# Reshaping a minibinder against a bacterial FAS1 domain

An aspartate on one helix of this bacterial FAS1 domain-containing protein takes hydrogen bonds from two tyrosines of the starting design, a 93-residue minibinder. Elsewhere the site offers valines, alanines and a leucine, interspersed with polar side chains. All structures and changes in binding here are computed, not measured.

Target sequence: MKKTLIALALTAGATFSAMAQDIVDTAVKAGNFKTLVAAVQAAGLVDTLKGPGPFTVFAPTDEAFAKIPKATLDGLLADKAALTKVLTYHVVPGKVMASDVKAGKVKTVQGQELTVSTSMGVMVDQSKVIATDVAASNGVIHAIDTVLMPK

Starting binder: MSLRQRRIRREAIRLIRRVLREEGLPSDVPFGYRWYRDSEGRRVLVIAVDDPDVDLYEAMLRIEELERRYGVSIVILQYPGPEYLGYYRNVER

Computed backbone of the complex, before any changes:
Amino acid sequence: MKKTLIALALTAGATFSAMAQDIVDTAVKAGNFKTLVAAVQAAGLVDTLKGPGPFTVFAPTDEAFAKIPKATLDGLLADKAALTKVLTYHVVPGKVMASDVKAGKVKTVQGQELTVSTSMGVMVDQSKVIATDVAASNGVIHAIDTVLMPK
Amino acid sequence: MSLRQRRIRREAIRLIRRVLREEGLPSDVPFGYRWYRDSEGRRVLVIAVDDPDVDLYEAMLRIEELERRYGVSIVILQYPGPEYLGYYRNVER
């Protein structure tokens, strides 16, 4: 269905096209995922993540990326093959809301599994989920405080 | 740096500045840049902007035309601190 689907049926008064935002546009609008957006573009994944999905994205904040040494981050951003592996490790097929998260293993689009822990709040591998259920038209975003690295 | 690499850099920065002007944003900001090789030996241009309030997403979409034209990758990076931009050489305006 169209990304601006039936915006007029939802509410009165405001332009409704902005309320039907995909994962990429949602991350752009949030303002704290600028490095992630740059990485997604560098990997050539913008159109993929604007696709029908649904996708669950564990989105590192700009603060999470700041933990990576600058030369390492630049090297990663400059290597499309390596970057694609890292980014797709952050993506899980399907719409997994916080209430649906269970301890265990979850297979990523990259192919390797994330380890989910729920005993001390929600963790994926060694990354803390710091905001959940950020809605997008084609999925859901969970903000994380550390970039996930495939093994 | 080759004449071709210098041309690509100039065209990329010109495109970014044009997008900023079209959006009514300051376009005379400095850009850091560096050329890299990826694991496949392709040349990659990283261009860094040190302005947390600028939205460069449209420039990221438009840069794909230059990438196709020259057969290189161009990464436009925003980050929140001037320390990161100091990692790069100065940019021609």

Each round alters the best design so far, and swaps carry forward only where stated.

## Round 1: M60S/L77S

Binder Met60, on helix 2, rests against target Val37, Ala38 and Gln41, while binder Leu77, on strand 3, meets the target's own Leu77. Predicted affinity after M60S/L77S stands below that of the starting design. The serines hydrogen-bond to target Gln41 and Asp74, which probably cannot repay the lost nonpolar packing.

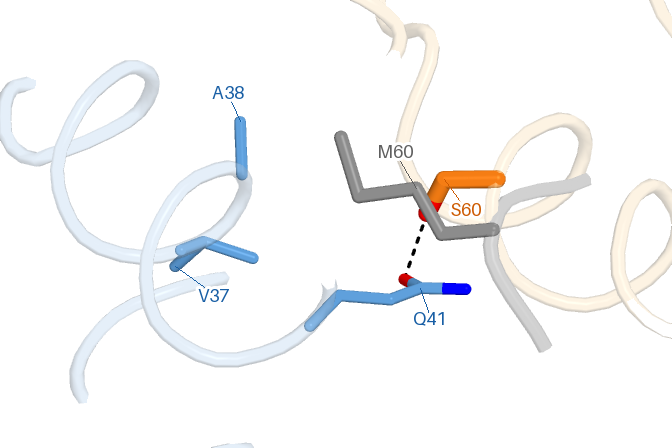
M60S, with the old side chain gray, the new one orange, and target Val37, Ala38 and Gln41 blue. In every panel, a dashed line is a polar contact in that particular model; the text counts only contacts that most of the models share.

## Round 2: Y36R/D55T

Binder Tyr36, on strand 1, hydrogen-bonds to target Asp74 and lies against it and Ala78; loop residue Asp55 has no lasting partner. Against the starting design, Y36R/D55T is predicted to bind far worse. No reliable bound arrangement emerges, although arginine might seem a natural partner for aspartate.

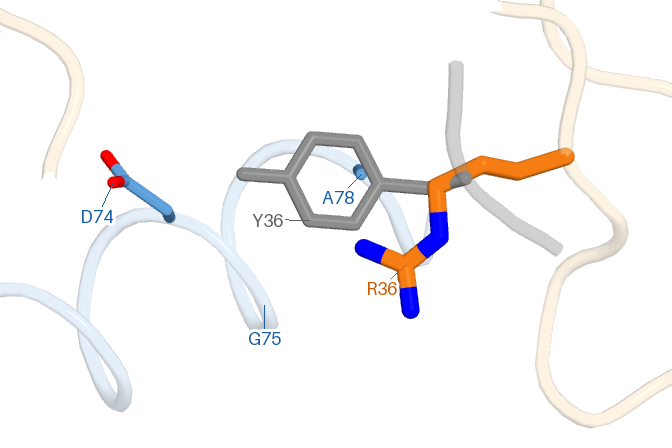
Y36R beside target Asp74, Gly75 and Ala78.

## Round 3: Y36H/S39W

Binder Tyr36 changes again, along with loop residue Ser39, which hydrogen-bonds to target Asp79. For the modelled complex, Y36H/S39W is a strongly affinity-reducing change. The binder's placement becomes uncertain. Histidine's shorter reach or tryptophan's bulk could be responsible.

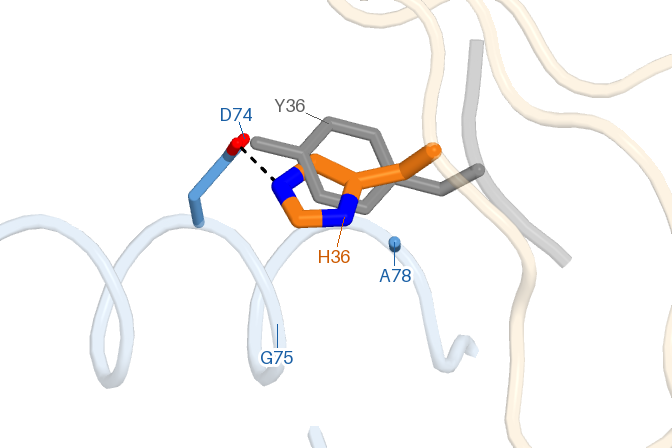
Y36H beside target Asp74, Gly75 and Ala78.

## Round 4: P52D/Y79E

In the binder's loops, Pro52 makes a backbone hydrogen bond to target Lys34, and Tyr79 has no regular contact. With P52D/Y79E, predicted association is favored over the starting design, and both swaps are kept.

Asp52 retains the backbone bond. Glu79 forms a salt bridge with target Lys70, which binder Tyr88 now also engages. This pairing plausibly outweighs repulsion between Glu79 and nearby target Asp74, though neither swap is tested alone.

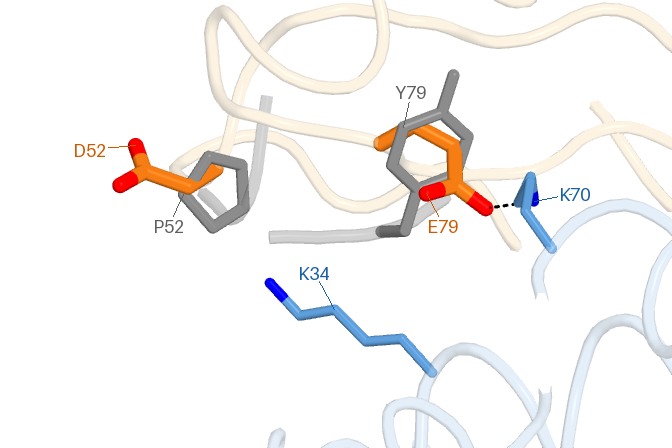
Y79E and P52D with target Lys34 and Lys70.

## Round 5: V44M

Binder Val44, on strand 2, sits against target Ala78. Computed affinity after V44M falls far below that of the best design so far. No dependable complex results, so perhaps the longer side chain lacks room.

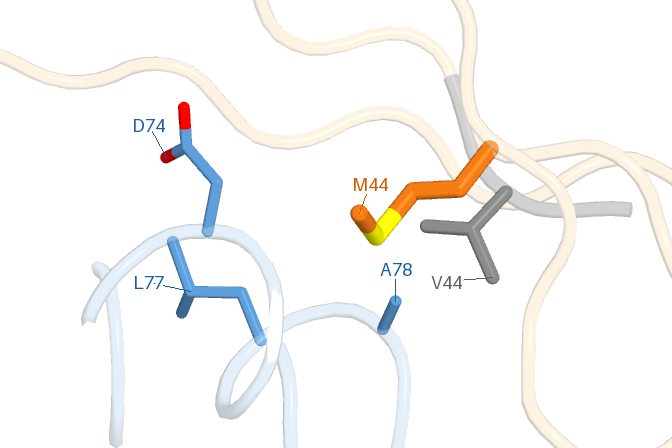
V44M near target Asp74, Leu77 and Ala78.

## Round 6: D38N/Y88P

Binder Asp38, on strand 1, touches target Asp79, and loop residue Tyr88 hydrogen-bonds to target Lys70 and Asp74. The prediction for D38N/Y88P is far worse than for the best design so far, with no clear binding geometry. Proline cannot supply tyrosine's hydroxyl and constrains the backbone, but the charge lost at position 38 may also matter.

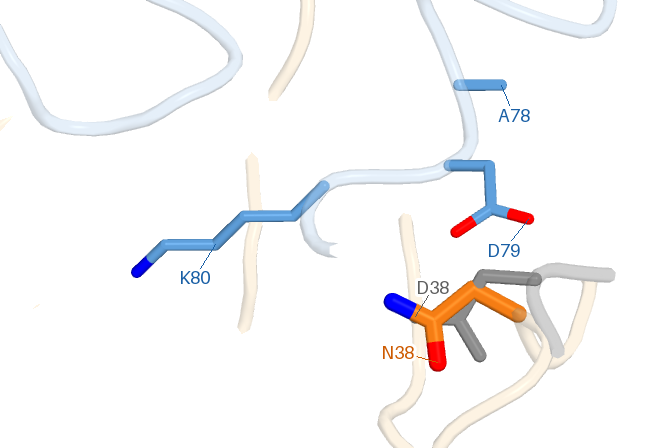
D38N near target Ala78, Asp79 and Lys80.

## Round 7: V46M

Binder Val46, on strand 2, only grazes target Asp74. V46M is predicted to enhance affinity and is kept. Met46 reaches target Asp74, Leu77 and Ala78, while binder Val75, Tyr87 and Tyr88 give up some packing. The long, flexible side chain probably fills space that valine leaves open.

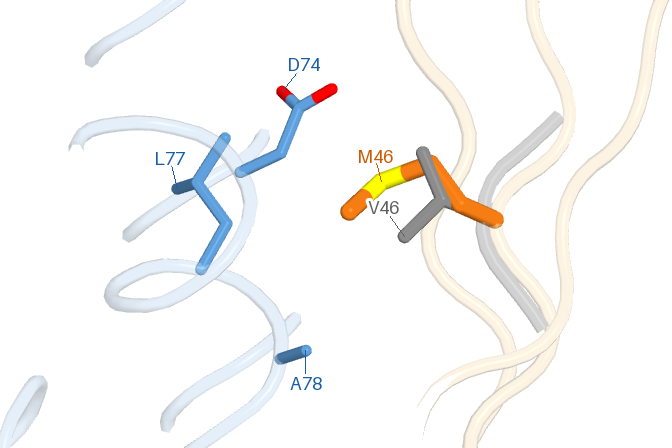
V46M with target Asp74, Leu77 and Ala78.

## Round 8: V44F/Y57D

Binder Val44 meets target Ala78, and Tyr57, on helix 2, covers target Val24, Val28 and Val37. For the binder carrying V44F/Y57D, modelled association is heavily disfavored relative to the best design so far. Its position is unresolved. Phenylalanine may crowd the alanine, and burying a charge against valines is usually costly.

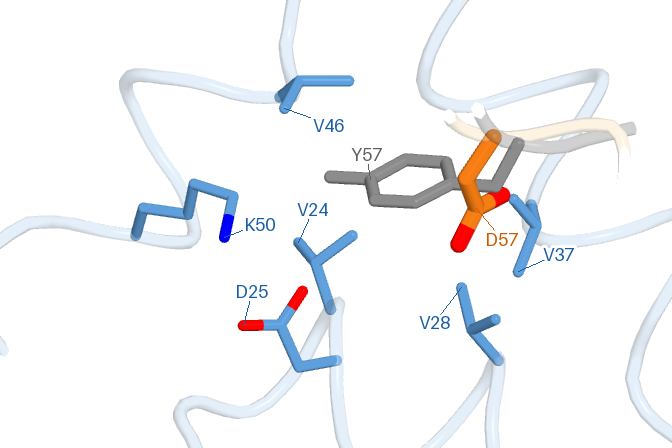
Y57D laid onto the earlier design's pose, near target Val24, Val28 and Val37.

## Round 9: Y36M

Binder Tyr36 now leans on target Asp74 and Ala78 without its original hydrogen bond. Predicted affinity after Y36M stands about level with the best design so far, so tyrosine stays. Methionine touches the same residues, suggesting that this packing does not require a ring.

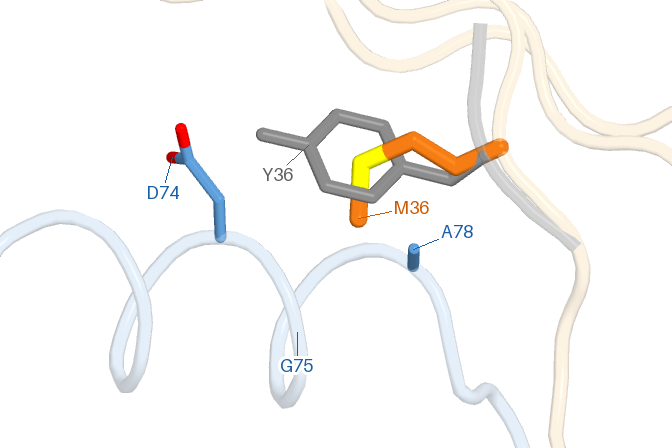
Y36M beside target Asp74, Gly75 and Ala78.

## Round 10: D52A/Q78N

Binder Asp52 bonds to target Lys34 through its backbone, and Gln78, on strand 3, rests against the same lysine. Compared with the best design so far, D52A/Q78N is predicted to bind better, and both swaps are kept. Ala52 and Asn78 merely brush Lys34, with Asn78 also skimming target Lys70. These lighter contacts do not explain the gain.

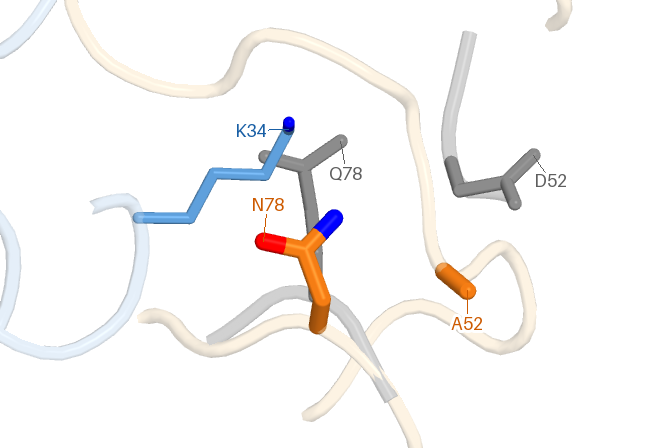
Q78N and D52A around target Lys34.

## Round 11: M46V/N78P

Binder Met46 presses on target Asp74 and Ala78, while Asn78 lightly touches target Lys34 and Lys70. In the computed complex, M46V/N78P reduces affinity greatly. Val46 hardly reaches its partners, Pro78 meets Lys34, and binder Tyr84 loses Asp74. Undoing round 7 probably hurts, and proline may also strain the strand.

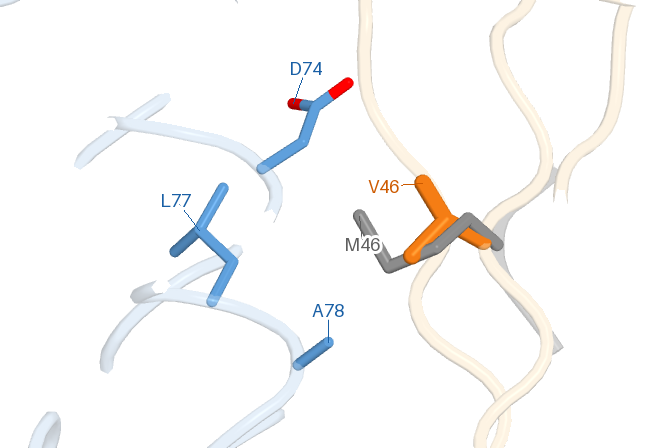
M46V with target Asp74, Leu77 and Ala78.

## Round 12: Y57M/E64Q

On binder helix 2, Tyr57 spans the target's valine patch and Glu64 now just grazes target Gln41. With Y57M/E64Q, predicted association is strongly disfavored relative to the best design so far. Met57 keeps target Val24 and Val28 but misses Val37, and Gln64 finds no stable partner. Covering the whole patch may take a broad ring.

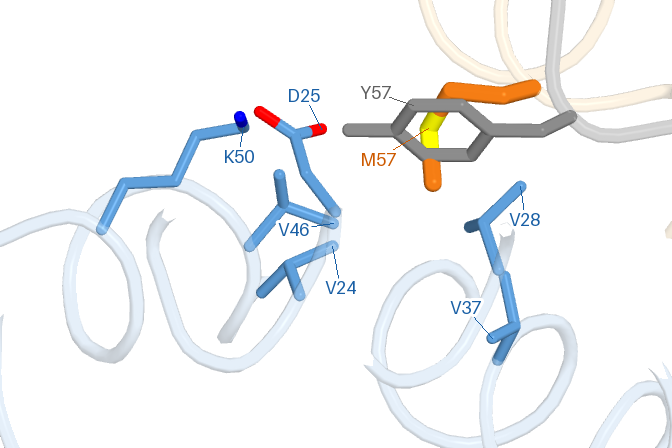
Y57M facing target Val24, Val28 and Val37.

## Round 13: Y36F/E67A

Binder Tyr36 contacts target Asp74 and Ala78, and Glu67, on helix 2, brushes target Gln41. Expected affinity after Y36F/E67A lies below that of the best design so far. Phe36 keeps the same partners while Ala67 has none, small differences that leave the cause unclear.

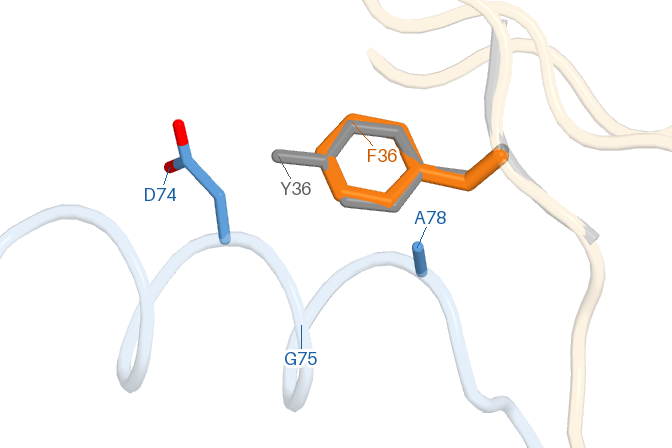
Y36F beside target Asp74, Gly75 and Ala78.

## Round 14: V44N

Binder Val44, against target Ala78, becomes a polar residue of similar size. Set against the best design so far, V44N is computed to be far worse. Asn44 still touches Ala78 and even hydrogen-bonds to its backbone, but binder Asp38 now lies close to the like-charged target Asp79. Together with round 5, this suggests a need for something both compact and nonpolar.

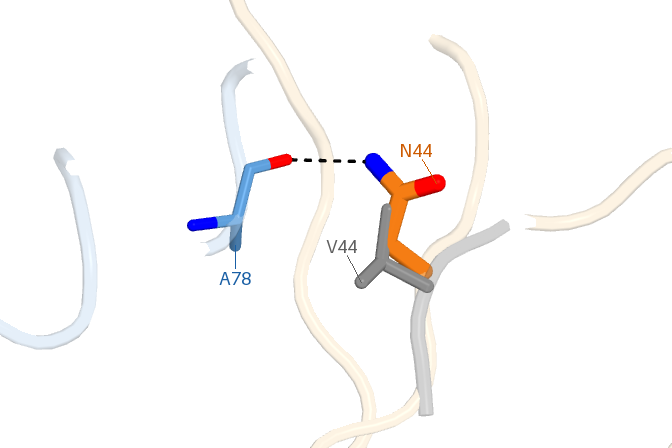
V44N against target Ala78.

## Round 15: D38I/D53E

Binder Asp38 skims target Ala78 and Asp79, and loop residue Asp53 skims target Lys34. D38I/D53E is predicted to be sharply affinity-reducing. No trustworthy complex emerges, and such faint original contacts do not account for the loss.

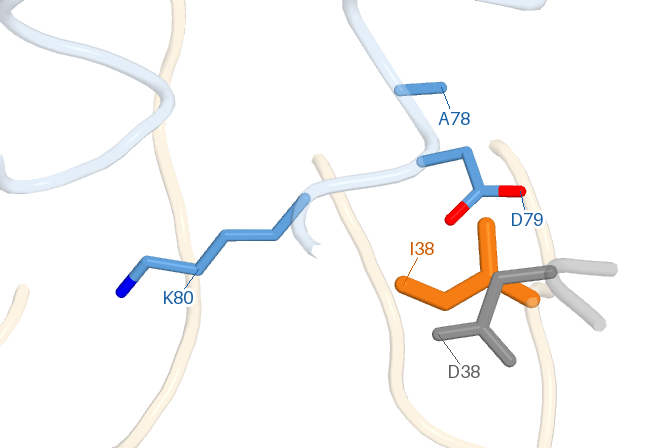
D38I near target Ala78, Asp79 and Lys80.

## Round 16: E67L/N78M

Binder Glu67 makes slight contact with target Gln41, as Asn78 does with target Lys34 and Lys70. For the binder carrying E67L/N78M, computed association is far less favorable than for the best design so far. The binding mode is uncertain, but greasy side chains may suit these polar neighbors poorly.

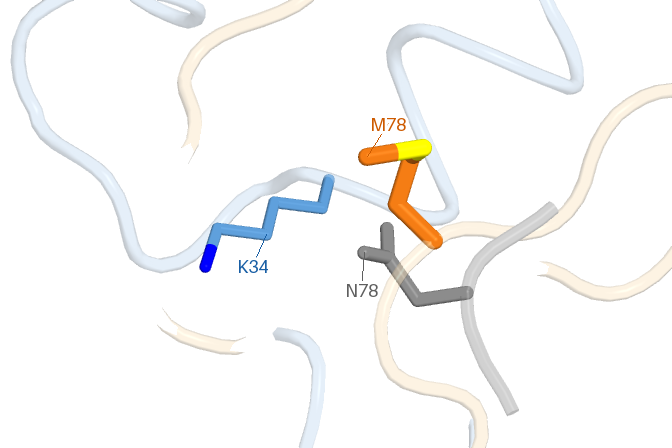
N78M near target Lys34.

## Round 17: Y36M/E83W

Binder Tyr36 rests on target Asp74 and Ala78, while loop residue Glu83 has no persistent target contact. Predicted affinity after Y36M/E83W stands above that of the best design so far, and both swaps are kept.

Met36 preserves the packing, and Trp83 finds no steady partner. Elsewhere, binder Glu67 hydrogen-bonds to target Gln41, Val75 regains target Leu77, and Glu79 trades a backbone bond for a salt bridge with target Lys70, while binder Tyr84 releases Asp74. Since Y36M alone is neutral in round 9, Trp83 may help indirectly, perhaps in concert with Met36.

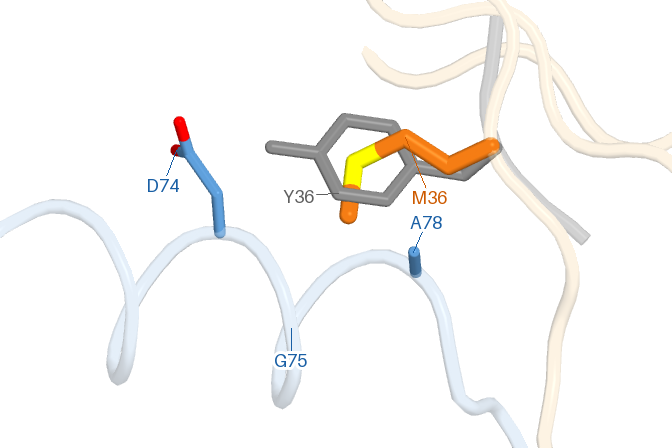
Y36M beside target Asp74, Gly75 and Ala78.

## Round 18: D38V

Binder Asp38 lies against target Asp79. Relative to the best design so far, D38V is predicted to bind far worse, and the binder cannot be placed reliably. Removing one of two neighboring negative charges might seem helpful, so the contacts offer no explanation.

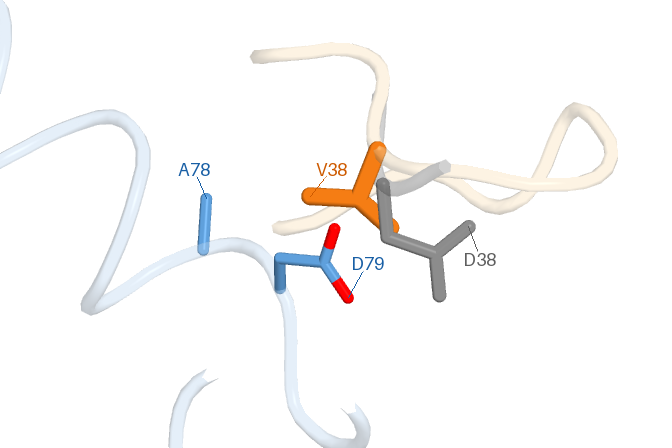
D38V laid onto the earlier design's pose, near target Ala78 and Asp79.

## What this target wants

The best design overall carries Y36M/V46M/P52A/Q78N/Y79E/E83W and is predicted to bind far better than the start, with a confidently modelled interface.

Final binder: MSLRQRRIRREAIRLIRRVLREEGLPSDVPFGYRWMRDSEGRRVLMIAVDDADVDLYEAMLRIEELERRYGVSIVILNEPGPWYLGYYRNVER

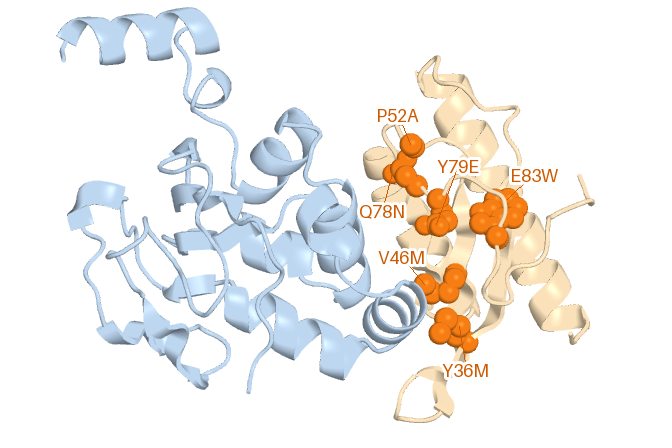
The final complex, with the target pale blue, the binder pale orange, and side chains that differ from the start as orange spheres.

The predictions favor nonpolar coverage of two areas. Over target Val24, Val28, Val37 and Ala38, they favor the broad ring of binder Tyr57 and the long side chain of Met60. Along target Asp74, Leu77 and Ala78, they favor a compact Val44, a longer Met46, methionine or tyrosine at binder position 36, and the aliphatic Val75 and Leu77.

Polar partners complete the modelled interface: binder Glu79 with target Lys70, Glu67 with Gln41, Ser39 with Asp79, and Tyr87 with Asp74. The predictions also favor keeping binder Asp38, for reasons that remain unclear.

They disfavor bulk or polarity at binder position 44. On the weaker evidence of paired swaps, they also disfavor aspartate at 57, arginine or histidine at 36, proline at 78 or 88, and exchanging the packing at 60 and 77 for serine hydrogen bonds.